Student: A glutamate, hydrogen-bonded to binder serines, stands out among the hydrophobic residues of this site. The target is a bacterial GAD-like protein, and the design is a 64-residue minibinder.

Target sequence: MRGSKMLRDFKKEKEMPKEIIEKYKGQVLNEIIEIWKNYGLGNFLNGYLRVINPDDYKELVEETYFSGKESIPLFTTAFADVITWENNNI

Starting binder: SEAAARVERVIVIEVESENGPSALVLVFLRRDEDEPGVREATARSEKTGTEAPLKIIALRRRRQ

Predicted starting complex, target first:
């Protein structure tokens, strides 16, 4: 397959650390793990979405969102939003 | 589905895994009245049908 249409313009910034992949395996959808393994940290969709390291954003989310302790930040958007996984332990 | 009436945007991210192709389907919903600045979305595995809730949280801004 010629790669994902949505990831066609992926601009990699760096690798997702292996320990982050192992830490969150089983807590998020496998497709998210596959994005981390195969593409790493970076942006796509002409910069609209950015794959981020959840541990880099946990404090910010906790300051902004009442239930943020239990969420896993996955992406940011070009409009300064964070997209976070709500049900990470169930 | 009942959620279709609230759908604002769908993003389909195709991925290749060791178990074959799949996609991460992100469905963005219209704003929730209860929390201004927080929007709802869902993530879905195309391959398994597993679905989980997401939140879209506006990051705090110091200059705006």
């Amino acid at each position: 397959m010629r790669g994902s249409k949505m990831l066609r313009d992926f601009k990699k910034e760096k690798e997702m650390p292996k320990e982050i992949i192992e830490k969150y395996k089983g807590q998020v959808l496998n497709e998210i793990i596959e994005i981390w393994k195969n593409y790493g940290l970076g942006n796509f969709l002409n910069g609209y979405l950015r794959v981020i390291n959840p541990d880099d954003y946990k404090e910010l989310v906790e300051e902004t969102y009442f239930s943020g302790k239990e969420s896993i930040p996955l992406f940011t958007t070009a409009f300064a939003d964070v997209i976070t996984w709500e049900n990470n332990n169930i | 589905s009942e959620a279709a009436a609230r759908v604002e945007r769908v993003i389909v991210i195709e991925v290749e895994s060791e178990n074959g192709p799949s996609a991460l389907v992100l469905v963005f919903l219209r704003r929730d009245e209860d929390e201004p600045g927080v929007r709802e979305a869902t993530a879905r595995s195309e391959k398994t049908g597993t679905e989980a809730p997401l939140k879209i949280i506006a990051l705090r801004r110091r200059r705006q």

How do they meet?

Tutor: That glutamate is the target's Glu31, on a helix contacted by the binder's first three strands. The binder's fourth strand pairs with the target strand around Val82 and Thr84. Every structure and binding effect here is computed, not measured. Each binder mutant is compared with the template, the best design so far.

Student: In the binder's first strand, Glu14 rests against target Ser4 and makes a backbone hydrogen bond to it. What does Glu14→Pro do?

Tutor: It brings a predicted gain and becomes the template. Pro14 lies against target Lys5 and Leu7, with a backbone hydrogen bond to Tyr39. Binder Ile13 also trades target Met6 for Tyr39 and Phe75. Proline restricts the backbone, which may settle this stretch against the hydrophobic surface.

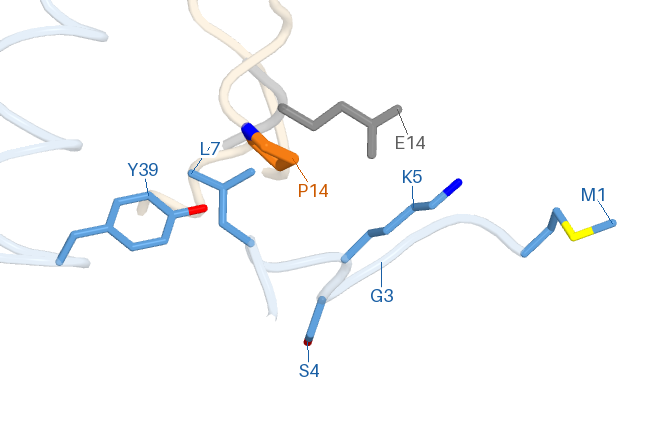
Glu14→Pro near target Ser4, Lys5, Leu7 and Tyr39, with the old side chain gray, the new one orange and target residues blue. The close-ups each come from a single predicted structure, whose polar contacts are dashed; some don't hold up in repeat predictions, and the text doesn't count them.

Student: Binder Glu16 now hydrogen-bonds to target Ser4 and, through its backbone, to Asn38. What about Glu16→Leu?

Tutor: The calculation finds little difference, so the template stays. Leucine gives up Ser4 but keeps the backbone bond to Asn38, suggesting that the glutamate side chain adds little.

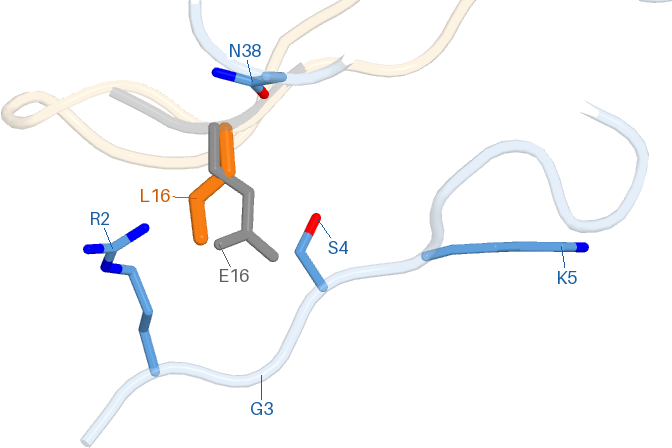
Glu16→Leu beside target Ser4, Lys5 and Asn38.

Student: Ser45, in the binder's third strand, hydrogen-bonds to target Glu31. How does Ser45→Ile fare?

Tutor: It is strongly disfavored by the calculation and is dropped. The mutant has no reliable placement on the target, so its contacts are unknown. Plausibly, replacing a small hydroxyl group with branched hydrocarbon both crowds the carboxylate and deprives it of a partner.

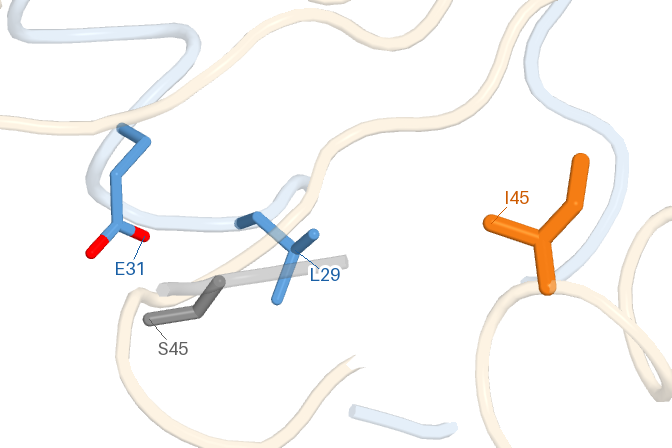
Ser45→Ile, laid onto the template's pose, with target Leu29 and Glu31.

Student: And Pro14→Ile + Ser45→His? The proline touches target Lys5, Leu7 and Tyr39, while the serine bonds to Glu31.

Tutor: That is a large predicted loss, and the template stands. No dependable complex emerges. Losing Ser45 again is a reasonable suspect, but the helpful proline goes too, so the blame cannot be assigned.

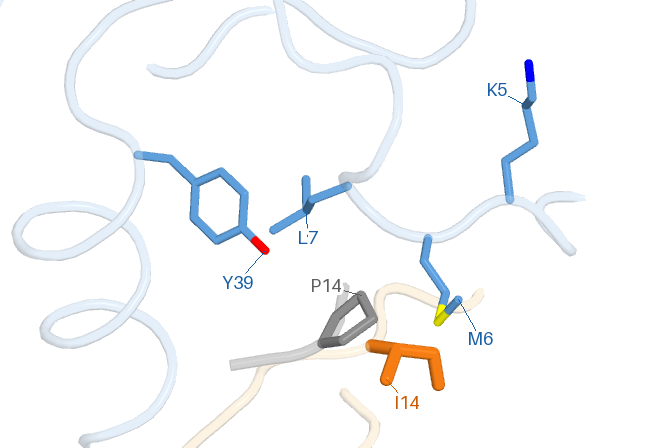
Pro14→Ile among target Lys5, Met6, Leu7 and Tyr39.

Student: Binder Ala43, also in the third strand, only grazes target Leu29 and Trp85. What happens with Ala43→Arg?

Tutor: It underperforms badly in silico, so alanine stays. Where this mutant would sit is uncertain. Those target neighbors are hydrophobic, and burying a charge among them is probably costly.

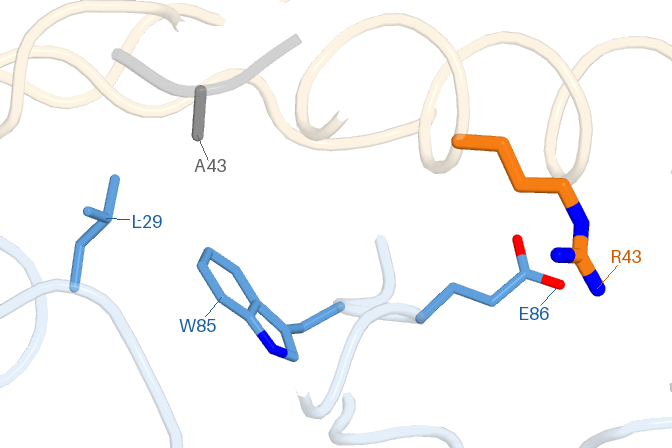
Ala43→Arg, overlaid on the template's pose, near target Leu29, Trp85 and Glu86.

Student: In the binder's fourth strand, Lys55 pairs backbones with target Thr84 and leans on Glu86. Arg62, in the binder's helix, has no lasting contact. What of Lys55→Glu + Arg62→Phe?

Tutor: The calculation heavily disfavors the pair, and neither is kept. With no trustworthy bound structure, the reason is a guess: a glutamate beside target Glu86 could be repelled, though the phenylalanine may also contribute.

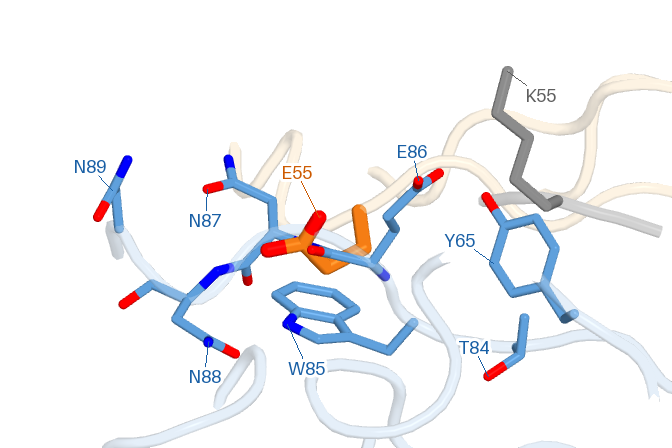
Lys55→Glu, placed on the template's pose, with target Tyr65, Thr84 and Glu86.

Student: How about Glu16→Gln + Arg61→Leu? Glu16 bonds to target Ser4 and Asn38, while Arg61, in the binder's helix, has no regular partner.

Tutor: The prediction is essentially unchanged, and so is the template. Gln16 retains just the backbone bond to Asn38, and Leu61 finds no stable contact. Neither side chain seems to matter much to the interface.

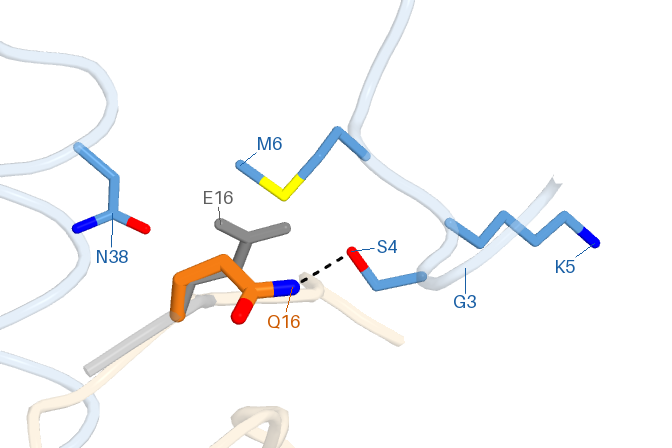
Glu16→Gln near target Ser4, Met6 and Asn38.

Student: Ala58, ending the binder's fourth strand, brushes target Thr64, Ala80 and Asp81, and binder Arg62 is still unengaged. What does Ala58→Asn + Arg62→Leu give?

Tutor: This mutant outperforms the template in silico and replaces it. Asn58 hydrogen-bonds to target Asp81 and the backbone of Phe79, while Leu62 meets target Thr64. Binder Phe28 also picks up target Tyr48. An amide can satisfy polar groups that a methyl cannot, which may explain the gain, but the leucine could share the credit.

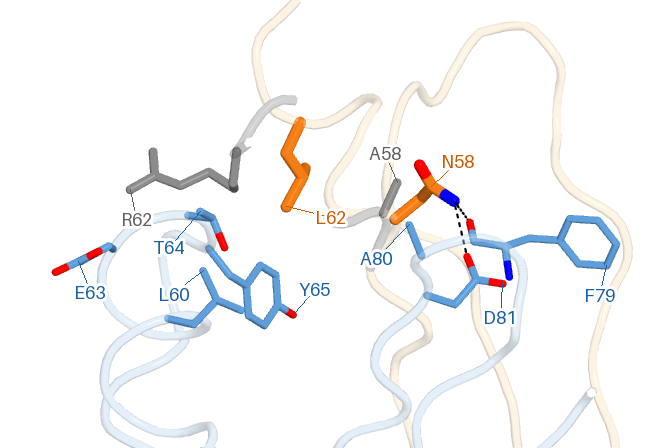
Ala58→Asn + Arg62→Leu with target Thr64, Phe79, Ala80 and Asp81.

Student: Consider Val12→Thr + Ile57→Leu. In the first strand, Val12 scarcely reaches target Leu7. In the fourth, Ile57 sits against target Tyr65 and Thr84 and pairs backbones with Val82.

Tutor: The pair is favored by the calculation, and both mutations enter the template. Thr12 and Leu57 have the same partners as their predecessors, so the contacts do not explain the gain or show which mutation supplies it.

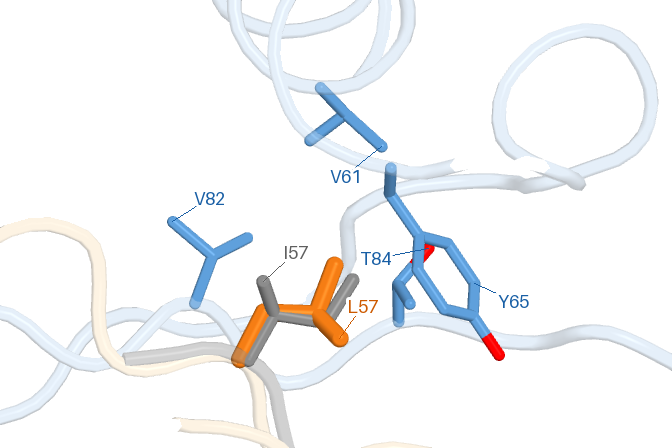
Ile57→Leu among target Val61, Tyr65, Val82 and Thr84.

Student: Val38, in the binder's third strand, contacts target Tyr65, and Pro53, in its fourth, lightly touches target Trp85 and Glu86. What follows from Val38→Ala + Pro53→Ser?

Tutor: A predicted loss, so the template holds. Ser53 makes a backbone hydrogen bond with target Glu86, but Ala38 no longer reaches Tyr65, and binder Phe28 loses target Tyr48. Lost packing, or the loss of proline's rigidity, may outweigh the new bond.

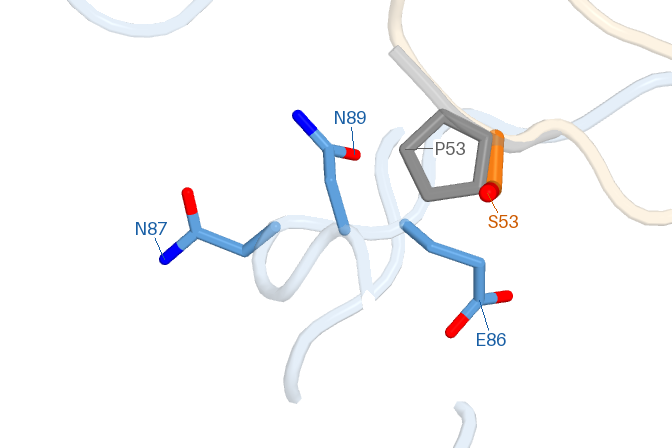
Pro53→Ser beside target Glu86, Asn87 and Asn89.

Student: Leu24, in the binder's second strand, nestles among target Glu31, Ile32, Ile35 and Phe75. Ile56, in its fourth, touches target Asp81 and Ile83. How does Leu24→Ile + Ile56→Phe compare?

Tutor: It underperforms by a wide margin in silico and is set aside. Ile24 loses target Ile35 and Phe75, while Phe56 keeps the old partners and adds target Thr77. Branching nearer the backbone may shorten the reach of position 24, or the aromatic ring may fit poorly despite its extra contact.

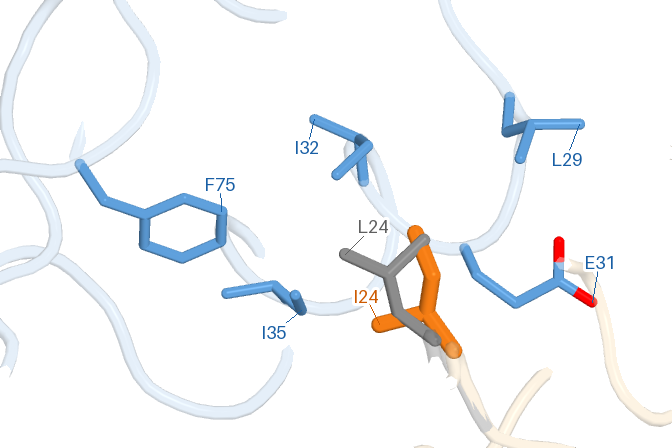
Leu24→Ile with target Glu31, Ile32, Ile35 and Phe75.

Student: And Leu24→Val + Arg39→Glu? Leu24 has those same neighbors, and Arg39, in the binder's third strand, forms a salt bridge with target Asp81.

Tutor: The calculation disfavors this mutant, and it is not carried forward. Val24 falls short of target Phe75, the salt bridge disappears, and binder Asn58 loses its bond to target Phe79. A smaller hydrophobic side chain and an acid near Asp81 could each hurt.

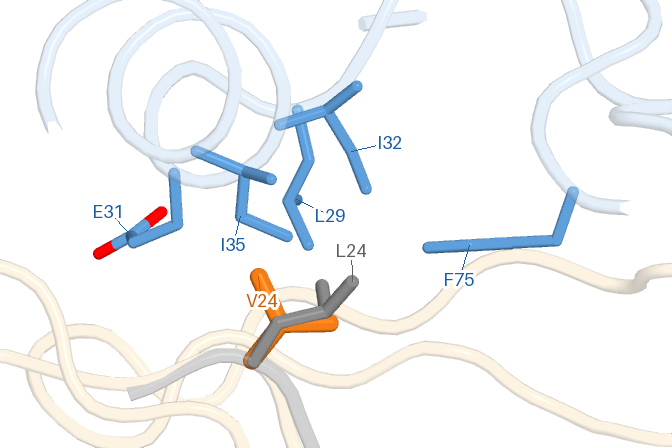
Leu24→Val near target Glu31, Ile32, Ile35 and Phe75.

Student: What about Ala43→Met + Arg60→Phe? Ala43 skims target Leu29 and Trp85, and Arg60, in the binder's helix, rests on target Ala80.

Tutor: It comes out about level in silico, leaving the template in place. Met43 reaches target Leu29, Ile32, Leu74 and Trp85, while Phe60 hardly meets Ala80. The effects might cancel, or both be small. Since methionine is accommodated, arginine's trouble at position 43 probably involves charge more than size.

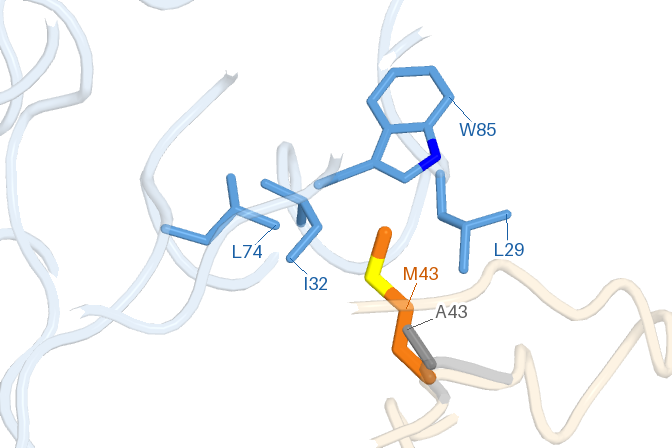
Ala43→Met among target Leu29, Ile32, Leu74 and Trp85.

Student: Binder Glu16 now has only its backbone bond to target Asn38. Ser22, in the binder's second strand, touches and hydrogen-bonds to target Glu31. What does Glu16→Tyr + Ser22→Gln do?

Tutor: There is no appreciable predicted change, and the template is retained. Tyr16 keeps the backbone bond, while Gln22 loses the hydrogen bond and only brushes Glu31. That suggests the bond from Ser22 is dispensable.

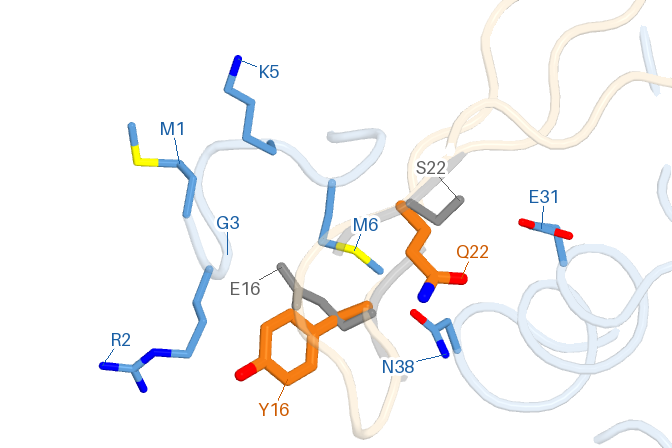
Glu16→Tyr + Ser22→Gln with target Lys5, Met6, Glu31 and Asn38.

Student: Take Leu24→Glu + Leu57→Trp. Leu24 contacts target Glu31, Ile32, Ile35 and Phe75, and Leu57 meets target Tyr65, Val82 and Thr84.

Tutor: The predicted loss is large, and both leucines stay. No convincing bound arrangement is found. Glutamate would put a charge in a hydrophobic patch beside another acid, and tryptophan may be too bulky for its spot. Either could be responsible.

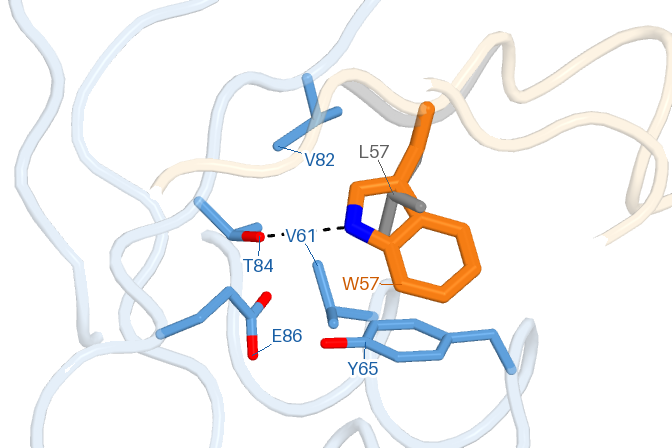
Leu57→Trp near target Val61, Tyr65, Val82 and Thr84.

Student: How does Glu16→Gln + Arg63→Ser fare? Glu16 has its backbone bond to target Asn38, and Arg63, in the binder's helix, lies against target Thr64.

Tutor: The calculation rates it about even with the template, which stays. Gln16 keeps that bond and adds one to the backbone of target Ser4, while Ser63 nearly loses Thr64. These contacts may be minor or may offset each other.

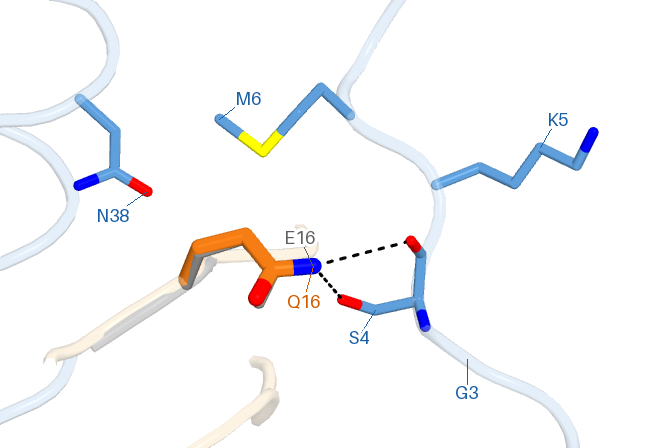
Glu16→Gln beside target Gly3, Ser4 and Asn38.

Student: Which design is best overall?

Tutor: The one carrying Val12→Thr + Glu14→Pro + Ile57→Leu + Ala58→Asn + Arg62→Leu. It far outperforms the starting binder in silico, and its interface is predicted with confidence.

Final binder: SEAAARVERVITIPVESENGPSALVLVFLRRDEDEPGVREATARSEKTGTEAPLKILNLRRLRQ

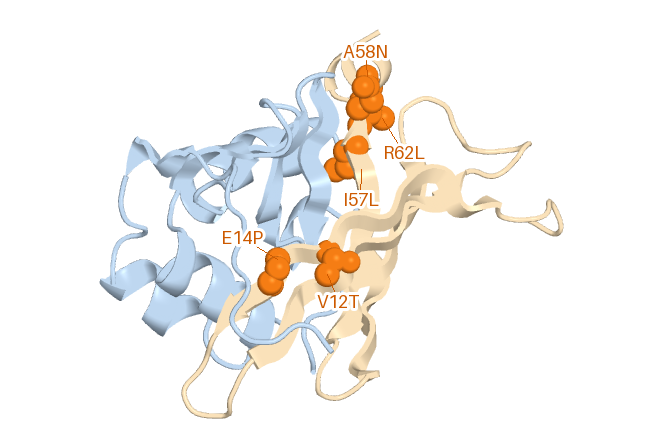
The whole final complex, with the target pale blue, the binder pale orange and side chains that differ from the start as orange spheres.

Student: So what does this target want from a binder?

Tutor: The predictions favor backbone pairing from binder Lys55, Leu57 and Leu59 to target Thr84, Val82 and Ala80, supported by hydrophobic packing. Binder Leu54 and Ile56 cover target Ile83, while binder Ile13 and Leu24 reach target Ile35 and Phe75. Proline is favored at binder position 14, whereas position 16 bonds through its backbone and tolerates varied side chains.

Around that core, the favored designs give the target's acids suitable partners: a small hydrogen-bond donor, Ser45, for target Glu31, Arg39 and Asn58 for target Asp81, and Lys55 for target Glu86.

On the binder, the predictions argue against isoleucine at 45 and arginine at 43. Less certainly, because the mutations come in pairs, they discourage acids at 24, 39 or 55, isoleucine or valine at 24, aromatic bulk at 56 or 57, and trimming Val38 while replacing Pro53.